# Recognition of a thioesterase by a minibinder

Thioesterase target: MGENTKKSIFHPTITEELYDDNNHLGIESIVFLYRLAINYLWEKLGFPLKLLQEKEGLTRMTLESHIQYLGEVTTGKDIRIESSFARIGNSSYDLSQGIYDGNDALLGTHYQTALFLDNESKKPTPIPRDIREKMEQFLTTNMREKVCAL

Starting minibinder: MGYPLPYGFYLKSVSVKVEDGEMKLKKEVVDSNGKEYELEASQPKDDDDVFDFILKPLKNIPPELLKLLQ

The two are predicted to dock like this:
Amino acid sequence: MGENTKKSIFHPTITEELYDDNNHLGIESIVFLYRLAINYLWEKLGFPLKLLQEKEGLTRMTLESHIQYLGEVTTGKDIRIESSFARIGNSSYDLSQGIYDGNDALLGTHYQTALFLDNESKKPTPIPRDIREKMEQFLTTNMREKVCAL
Amino acid sequence: MGYPLPYGFYLKSVSVKVEDGEMKLKKEVVDSNGKEYELEASQPKDDDDVFDFILKPLKNIPPELLKLLQ
């Protein structure tokens, strides 16, 4: 219902080579799909990595990734990957993803911490205001609602 | 349960972190009897993003763990 946040919803096209010999998405293919969904989110925000590097002189670097494998993705299953920011700090952020099937069953999760860096010096740099404002549109507010209700 | 691996193992989770100039990987694996294993690996940090490092050894089961199967 009316939330303060959006989730990025990515419906991957799953090609034959992504399946393993048992007609399930391969273990590395699942990680690759999380990466594609992240790229999709940043494209939506207007800051794909190339543009960020060329026009802003910045880059992003992942510092931590945590993946849970909860269920298998079999041949012919429709899936989606939902992505949102869980935290936006001064130079760093946390991003949260879930893979769901067509019945909304959660098949896996990915959580990462990443950092904005100056592309030349490789030092942490504050997230520019225009980028931060775009990111905030996809920041989850569930924790705020629960706290406010107390 | 997790992602099925060969020989009746399941991968529950995997994490990678940059710490002290190293990329450190940790896997939680469970066998067909429900026994859990924590597997760790590391290498010096290079130009690779942590996300690329997580891809390389995901489905390998160490030979030492395989020797515990009967």

All structures and binding outcomes described here were computed, not measured.

## The paired strands and the neighbouring helix

The first step was K17Y+V50L. Lys17, on the binder's second strand, lay against target Glu64, and Val50, in its helix, against target Thr62, Leu63 and Glu64. Upon these replacements, the complex was predicted to form more readily, and both were kept. Tyr17 only grazed the target and Leu50 left Glu64, while binder Ser15 gained a hydrogen bond to target His66 and binder Val18 lost one to target Leu63. This exchange did not clearly explain the gain.

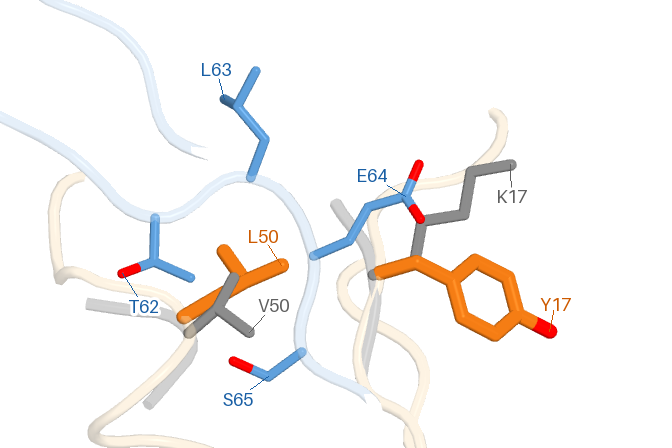
K17Y+V50L beside target Thr62 to Ser65, with old side chains gray, new ones orange and target residues blue. The close-ups each come from a single predicted structure, whose polar contacts are dashed; the description keeps to bonds found in a majority of the models.

G2E+I54V altered a loop glycine that skimmed target Tyr69, Leu70 and Glu72, and a helix isoleucine resting on target Ile67. The variant was predicted to be strongly affinity-lowering. No reliable binding arrangement emerged. Glycine's backbone freedom or isoleucine's longer reach may have been needed.

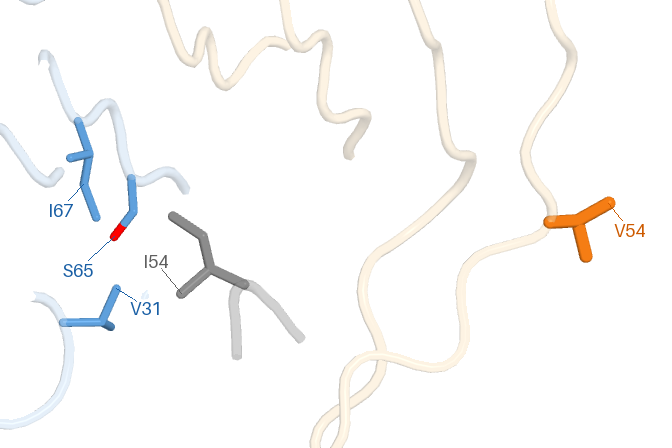
I54V overlaid on the earlier pose, near target Val31, Ser65 and Ile67.

G2A+D52I replaced the same glycine and binder Asp52, which formed a salt bridge with target Arg35. The computed consequence for complex formation was a large loss. Again the binder could not be placed with confidence. The shared position cast suspicion on losing Gly2, although removing the charge pair could have sufficed.

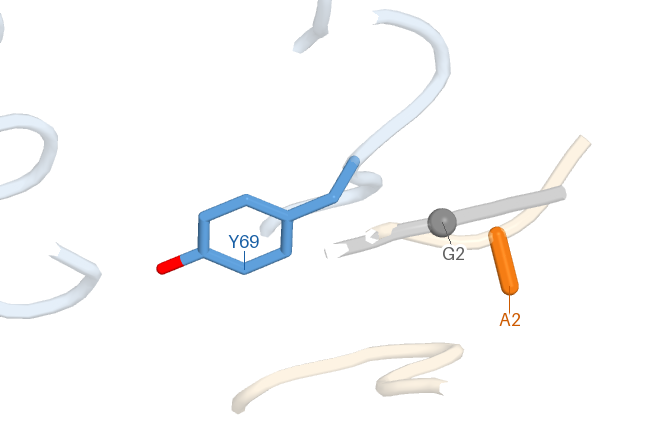
G2A beside target Tyr69.

In V16A+L39I+L55I, binder Val16 had touched target Ser65 and paired with its backbone, binder Leu39 had no lasting contact, and binder Leu55 had met target Val31. With these replacements, the complex was expected to form less readily. Ala16 kept the backbone bond but not the packing, Ile55 still met Val31, and binder Tyr3 lost a hydrogen bond to target Ile27. Other contacts were gained, leaving the cause unclear.

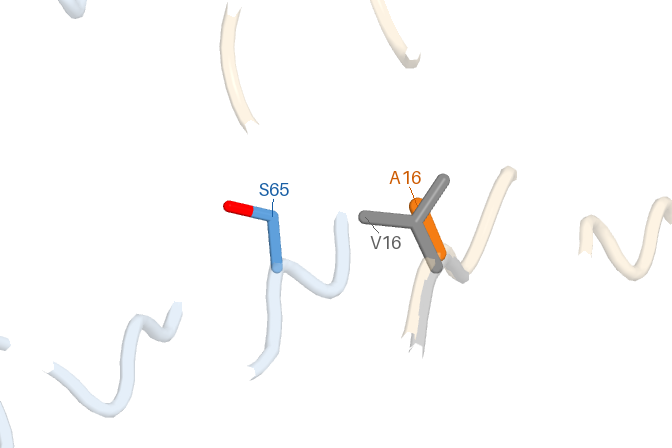
V16A beside target Ser65.

D47K+L58I changed a loop aspartate that brushed target Met61 and a helix leucine lying on target Ile27. The variant was modelled as affinity-lowering. Lys47 found no stable partner, Ile58 shifted to target Glu28, and binder Tyr3 again lost its bond to the Ile27 backbone. Leucine's shape may have covered this nonpolar spot better.

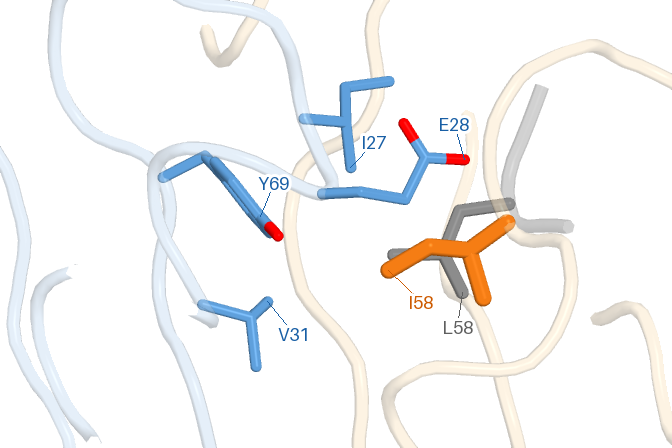
L58I among target Ile27, Glu28, Val31 and Tyr69.

V16A+V18I+P57R replaced the valine at target Ser65, along with residues in marginal contact with target Leu63 and Glu28, respectively. Upon this step, the modelled complex formed more readily, and the variant became the best design so far. Ala16 held its backbone bond, and Ile18 restored the one to Leu63. Binder Asp49 traded hydrogen bonds with target Thr62 for a salt bridge with target Arg35. Longer strand pairing and the added charge pair plausibly helped, though no single replacement could be credited.

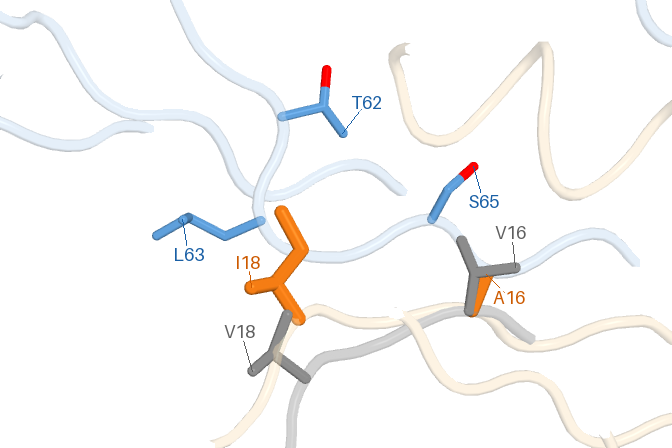
V16A+V18I along target Thr62, Leu63 and Ser65.

## The surface around target Val31 and Arg35

A16I+D49R+L55M involved the binder's backbone partner for target Ser65, its new bridge to target Arg35, and a leucine on target Glu28 and Val31. The predicted consequence was a large loss in complex formation. Ile16 and Met55 preserved their contacts, but Arg49 held none. Repulsion between it and Arg35 was a likely contributor.

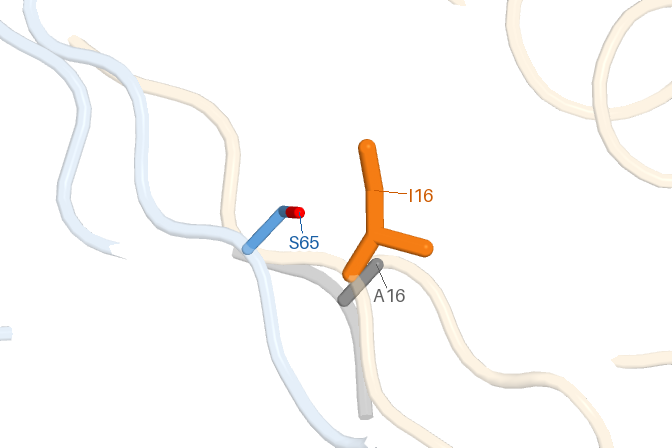
A16I beside target Ser65.

Before L11A+K12R+F51I, binder Leu11 covered target Ile27 and Tyr69, binder Lys12 paired with the Tyr69 backbone, and binder Phe51 touched target Val31, Arg35, Ile38 and His110. The variant was predicted to be affinity-preserving and was not adopted. Arg12 kept the backbone bond, Ala11 scarcely reached the target, and Ile51 retained only Arg35. New contacts from binder Tyr3 to target Gly71, Glu72 and Val73 may have compensated.

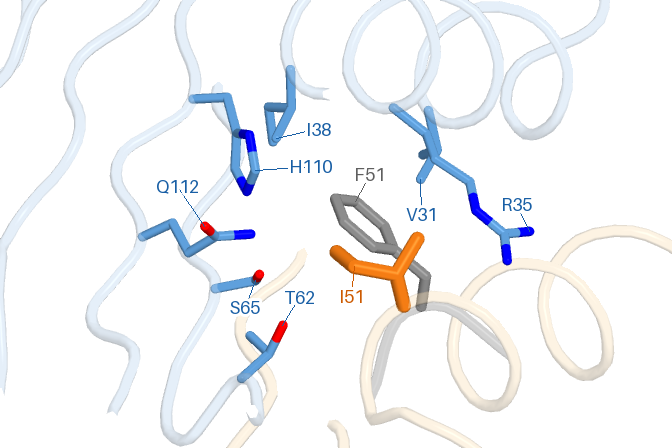
F51I near target Val31, Arg35, Ile38 and His110.

A16S+I18V+F51H changed that phenylalanine and the residues paired with target Ser65 and Leu63. Its computed effect on complex formation was a large loss. No dependable pose was found. Since earlier designs had accommodated Val18, the likelier cause was added polarity, from serine in the strand or histidine on a partly nonpolar patch.

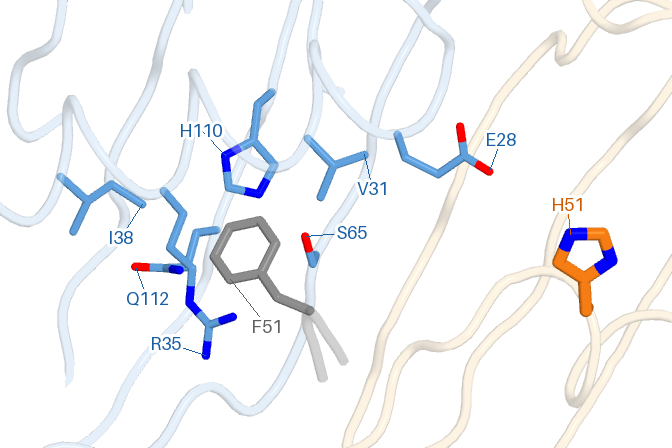
F51H overlaid on the earlier pose, near target Val31, Arg35, Ile38 and His110.

A16M+L55F enlarged the alanine paired with target Ser65 and the leucine on target Glu28 and Val31. Upon these replacements, the complex was predicted to form far less readily. Both kept their partners, and Met16 added packing against Ser65. However, binder Asp49 lost its salt bridge, and binder Phe51 and Ile54 left target Ile38 and Ile67, respectively. The extra bulk may have displaced the helix.

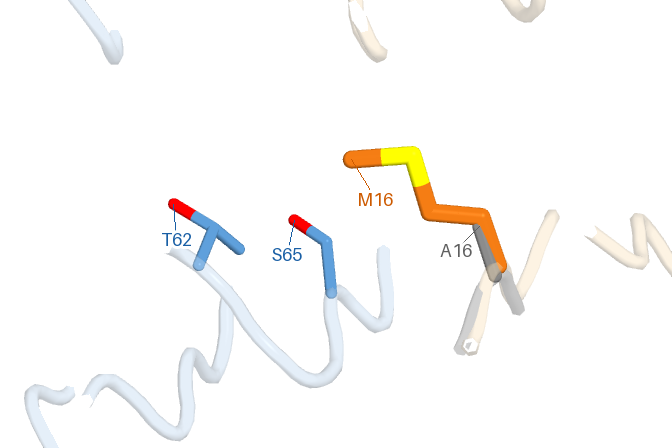
A16M beside target Thr62 and Ser65.

P4E+F51L replaced a first-strand proline lying against target Glu72 and the phenylalanine spanning target Val31, Arg35, Ile38 and His110. The variant was modelled as affinity-enhancing and was carried forward. Glu4 made a backbone hydrogen bond to Glu72 despite their like charges, and Leu51 kept every partner except Ile38. Unlike proline, glutamate has a backbone NH to donate, which may have helped, although leucine's fit could also have mattered.

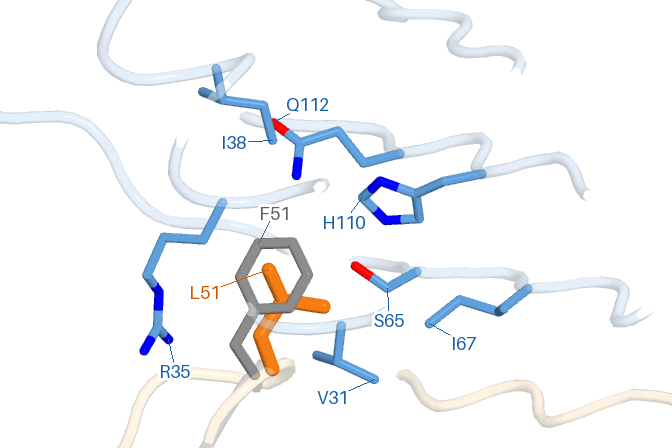
F51L near target Val31, Arg35, Ile38 and His110.

## The target's loops, strand edge and Ile27 patch

Y3W+D52A removed the binder's Asp52 bridge to target Arg35 and a tyrosine that bonded to the target Leu25 backbone amid Ile27, Ile30 and Tyr69. The expected consequence for complex formation was a loss. Trp3 packed broadly but bonded to target Gly71 instead, while Ala52 hardly reached Arg35. Either missing polar interaction could have been responsible.

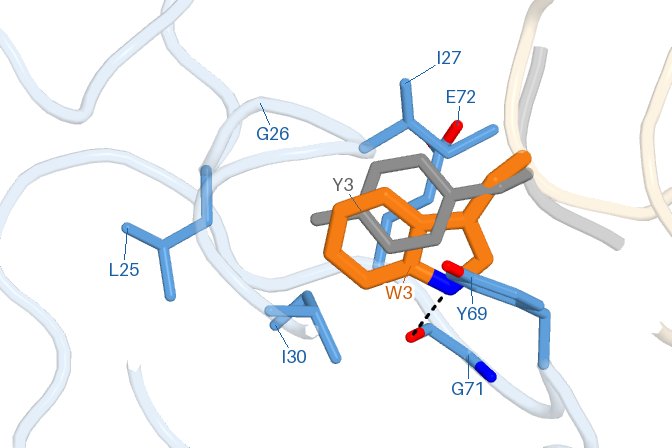
Y3W among target Leu25, Ile27, Tyr69 and Gly71.

Y10T+L51F+L55I changed a tyrosine without persistent contacts and two helix leucines that together covered target Glu28, Val31, Arg35 and His110. After this step, the modelled complex formed about as readily, and the best design so far was retained. Phe51 regained target Ile38, Ile55 kept leucine's partners, and Thr10 stayed uninvolved. The patch apparently accepted several nonpolar shapes.

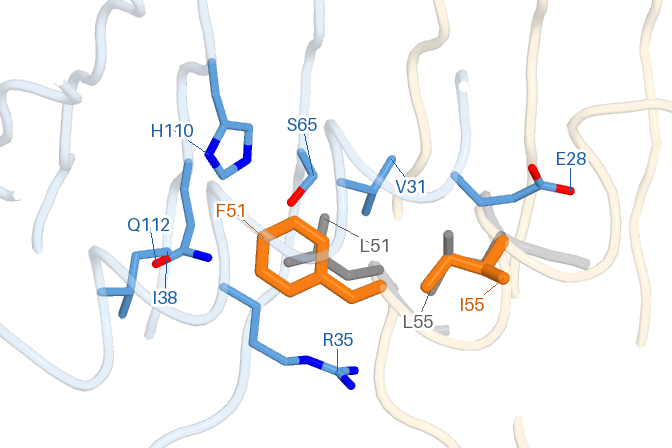
L51F+L55I near target Glu28, Val31, Arg35 and Ile38.

In M1Q+V14P+L50G, the binder's methionine had grazed target Tyr69, its valine had paired with target Ile67, and its leucine had covered target Thr62 to Glu64. The computed result for complex formation was a large loss. The binder had no trustworthy placement. Proline probably disrupted strand pairing, and glycine may have both removed packing and loosened the helix.

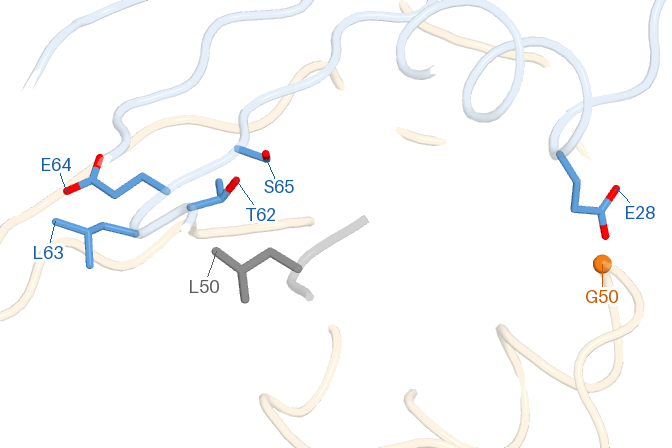
L50G overlaid on the earlier pose, near target Thr62, Leu63 and Glu64.

L11F+I18V+L58Y altered the isoleucine paired with target Leu63 and two leucines that shared target Ile27, one also touching Tyr69 and the other Glu28. The variant was predicted to be strongly affinity-lowering. No convincing pose remained to inspect, but aromatic rings may have crowded the space around Ile27.

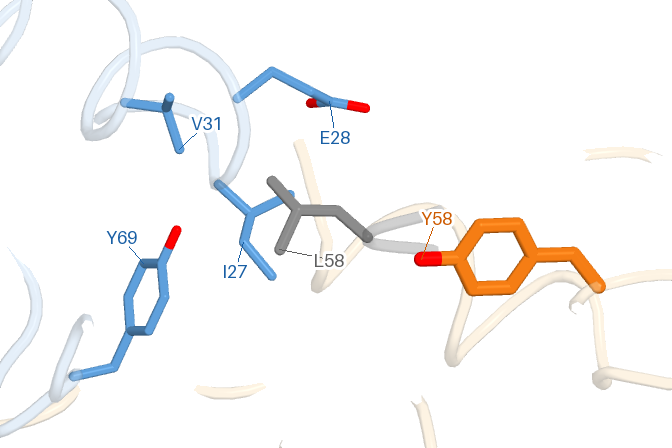
L58Y overlaid on the earlier pose, near target Ile27, Glu28, Val31 and Tyr69.

K27I+L55I+P63K replaced two binder residues lacking regular target contacts and the leucine on target Glu28 and Val31. Upon these replacements, the complex was predicted to form more readily, and all were kept. Ile55 additionally reached target Phe32, binder Ile54 met target Val31 and Ile67, and binder Ile61 met target Ile27. The helix seemed better seated. Because L55I had earlier accompanied a loss and a tie, the other replacements may have contributed despite still lacking contacts.

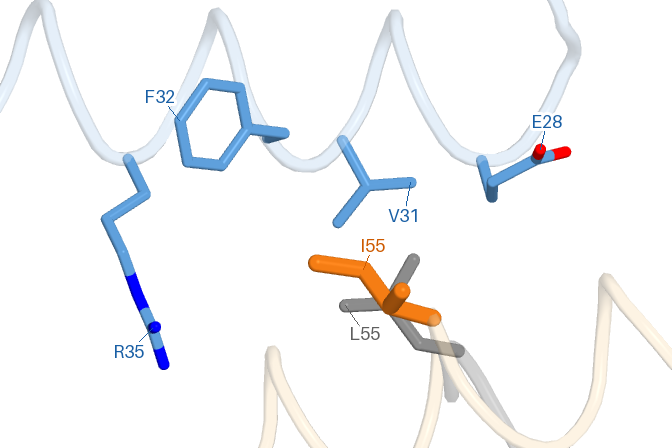
L55I among target Glu28, Val31, Phe32 and Arg35.

Y3I+K12F+L58R changed the tyrosine now bonded to the backbones of target Leu25 and Val73, the lysine paired with target Tyr69, and the leucine on target Ile27 and Glu28. The variant was modelled as affinity-lowering. Phe12 kept the pairing and Arg58 added a salt bridge to Glu28, but Ile3 touched only target Tyr69 and Glu72. Losing tyrosine's packing and hydrogen bonds probably outweighed the new bridge.

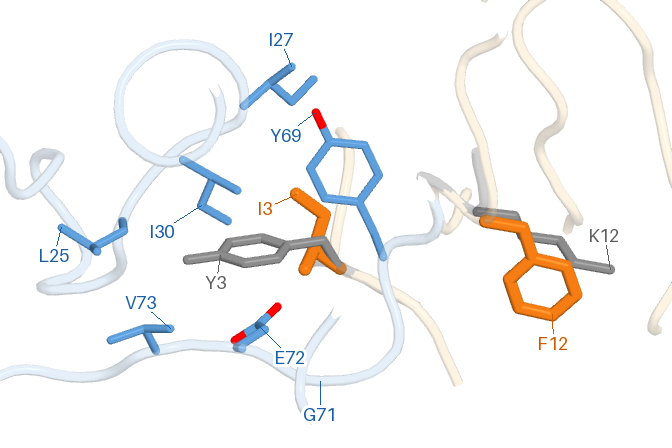
Y3I+K12F near target Leu25, Tyr69, Glu72 and Val73.

## The whole interface

The best design overall combined P4E+V16A+K17Y+V18I+K27I+V50L+F51L+L55I+P57R+P63K and was predicted to bind far better than the starting minibinder.

Final sequence: MGYELPYGFYLKSVSAYIEDGEMKLKIEVVDSNGKEYELEASQPKDDDDLLDFIIKRLKNIPKELLKLLQ

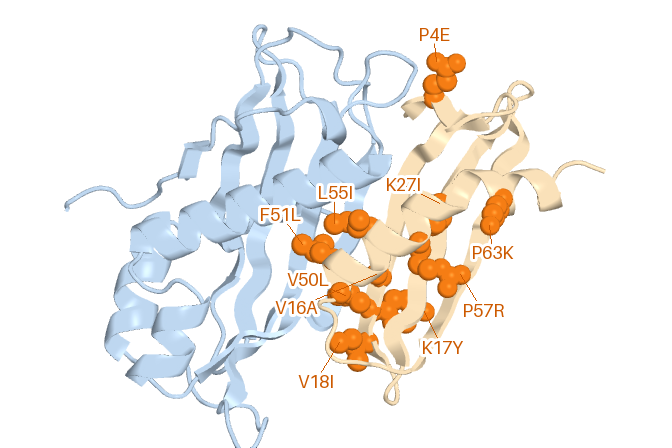
The final complex, with the target pale blue, the binder pale orange and replaced side chains as orange spheres.

The predictions favored a binder strand whose positions 12, 14, 16 and 18 paired with the backbones of target Tyr69, Ile67, Ser65 and Leu63, with a compact nonpolar residue at 16 and isoleucine at 18. Near the target's loops, they favored binder Gly2, the ring and hydroxyl of Tyr3, and a backbone able to hydrogen-bond at position 4. Nonpolar binder side chains at 50, 51, 54 and 55 suited the surface between the target's strand and helix, leucines at 11 and 58 suited target Ile27, and aspartates at 49 and 52 suited target Arg35.

The predictions disfavored proline in the paired strand, a positive charge at binder position 49, glycine at 50, histidine at 51, and added bulk at 11, 16, 55 or 58. Since replacements always came in groups, each of these preferences remained an inference.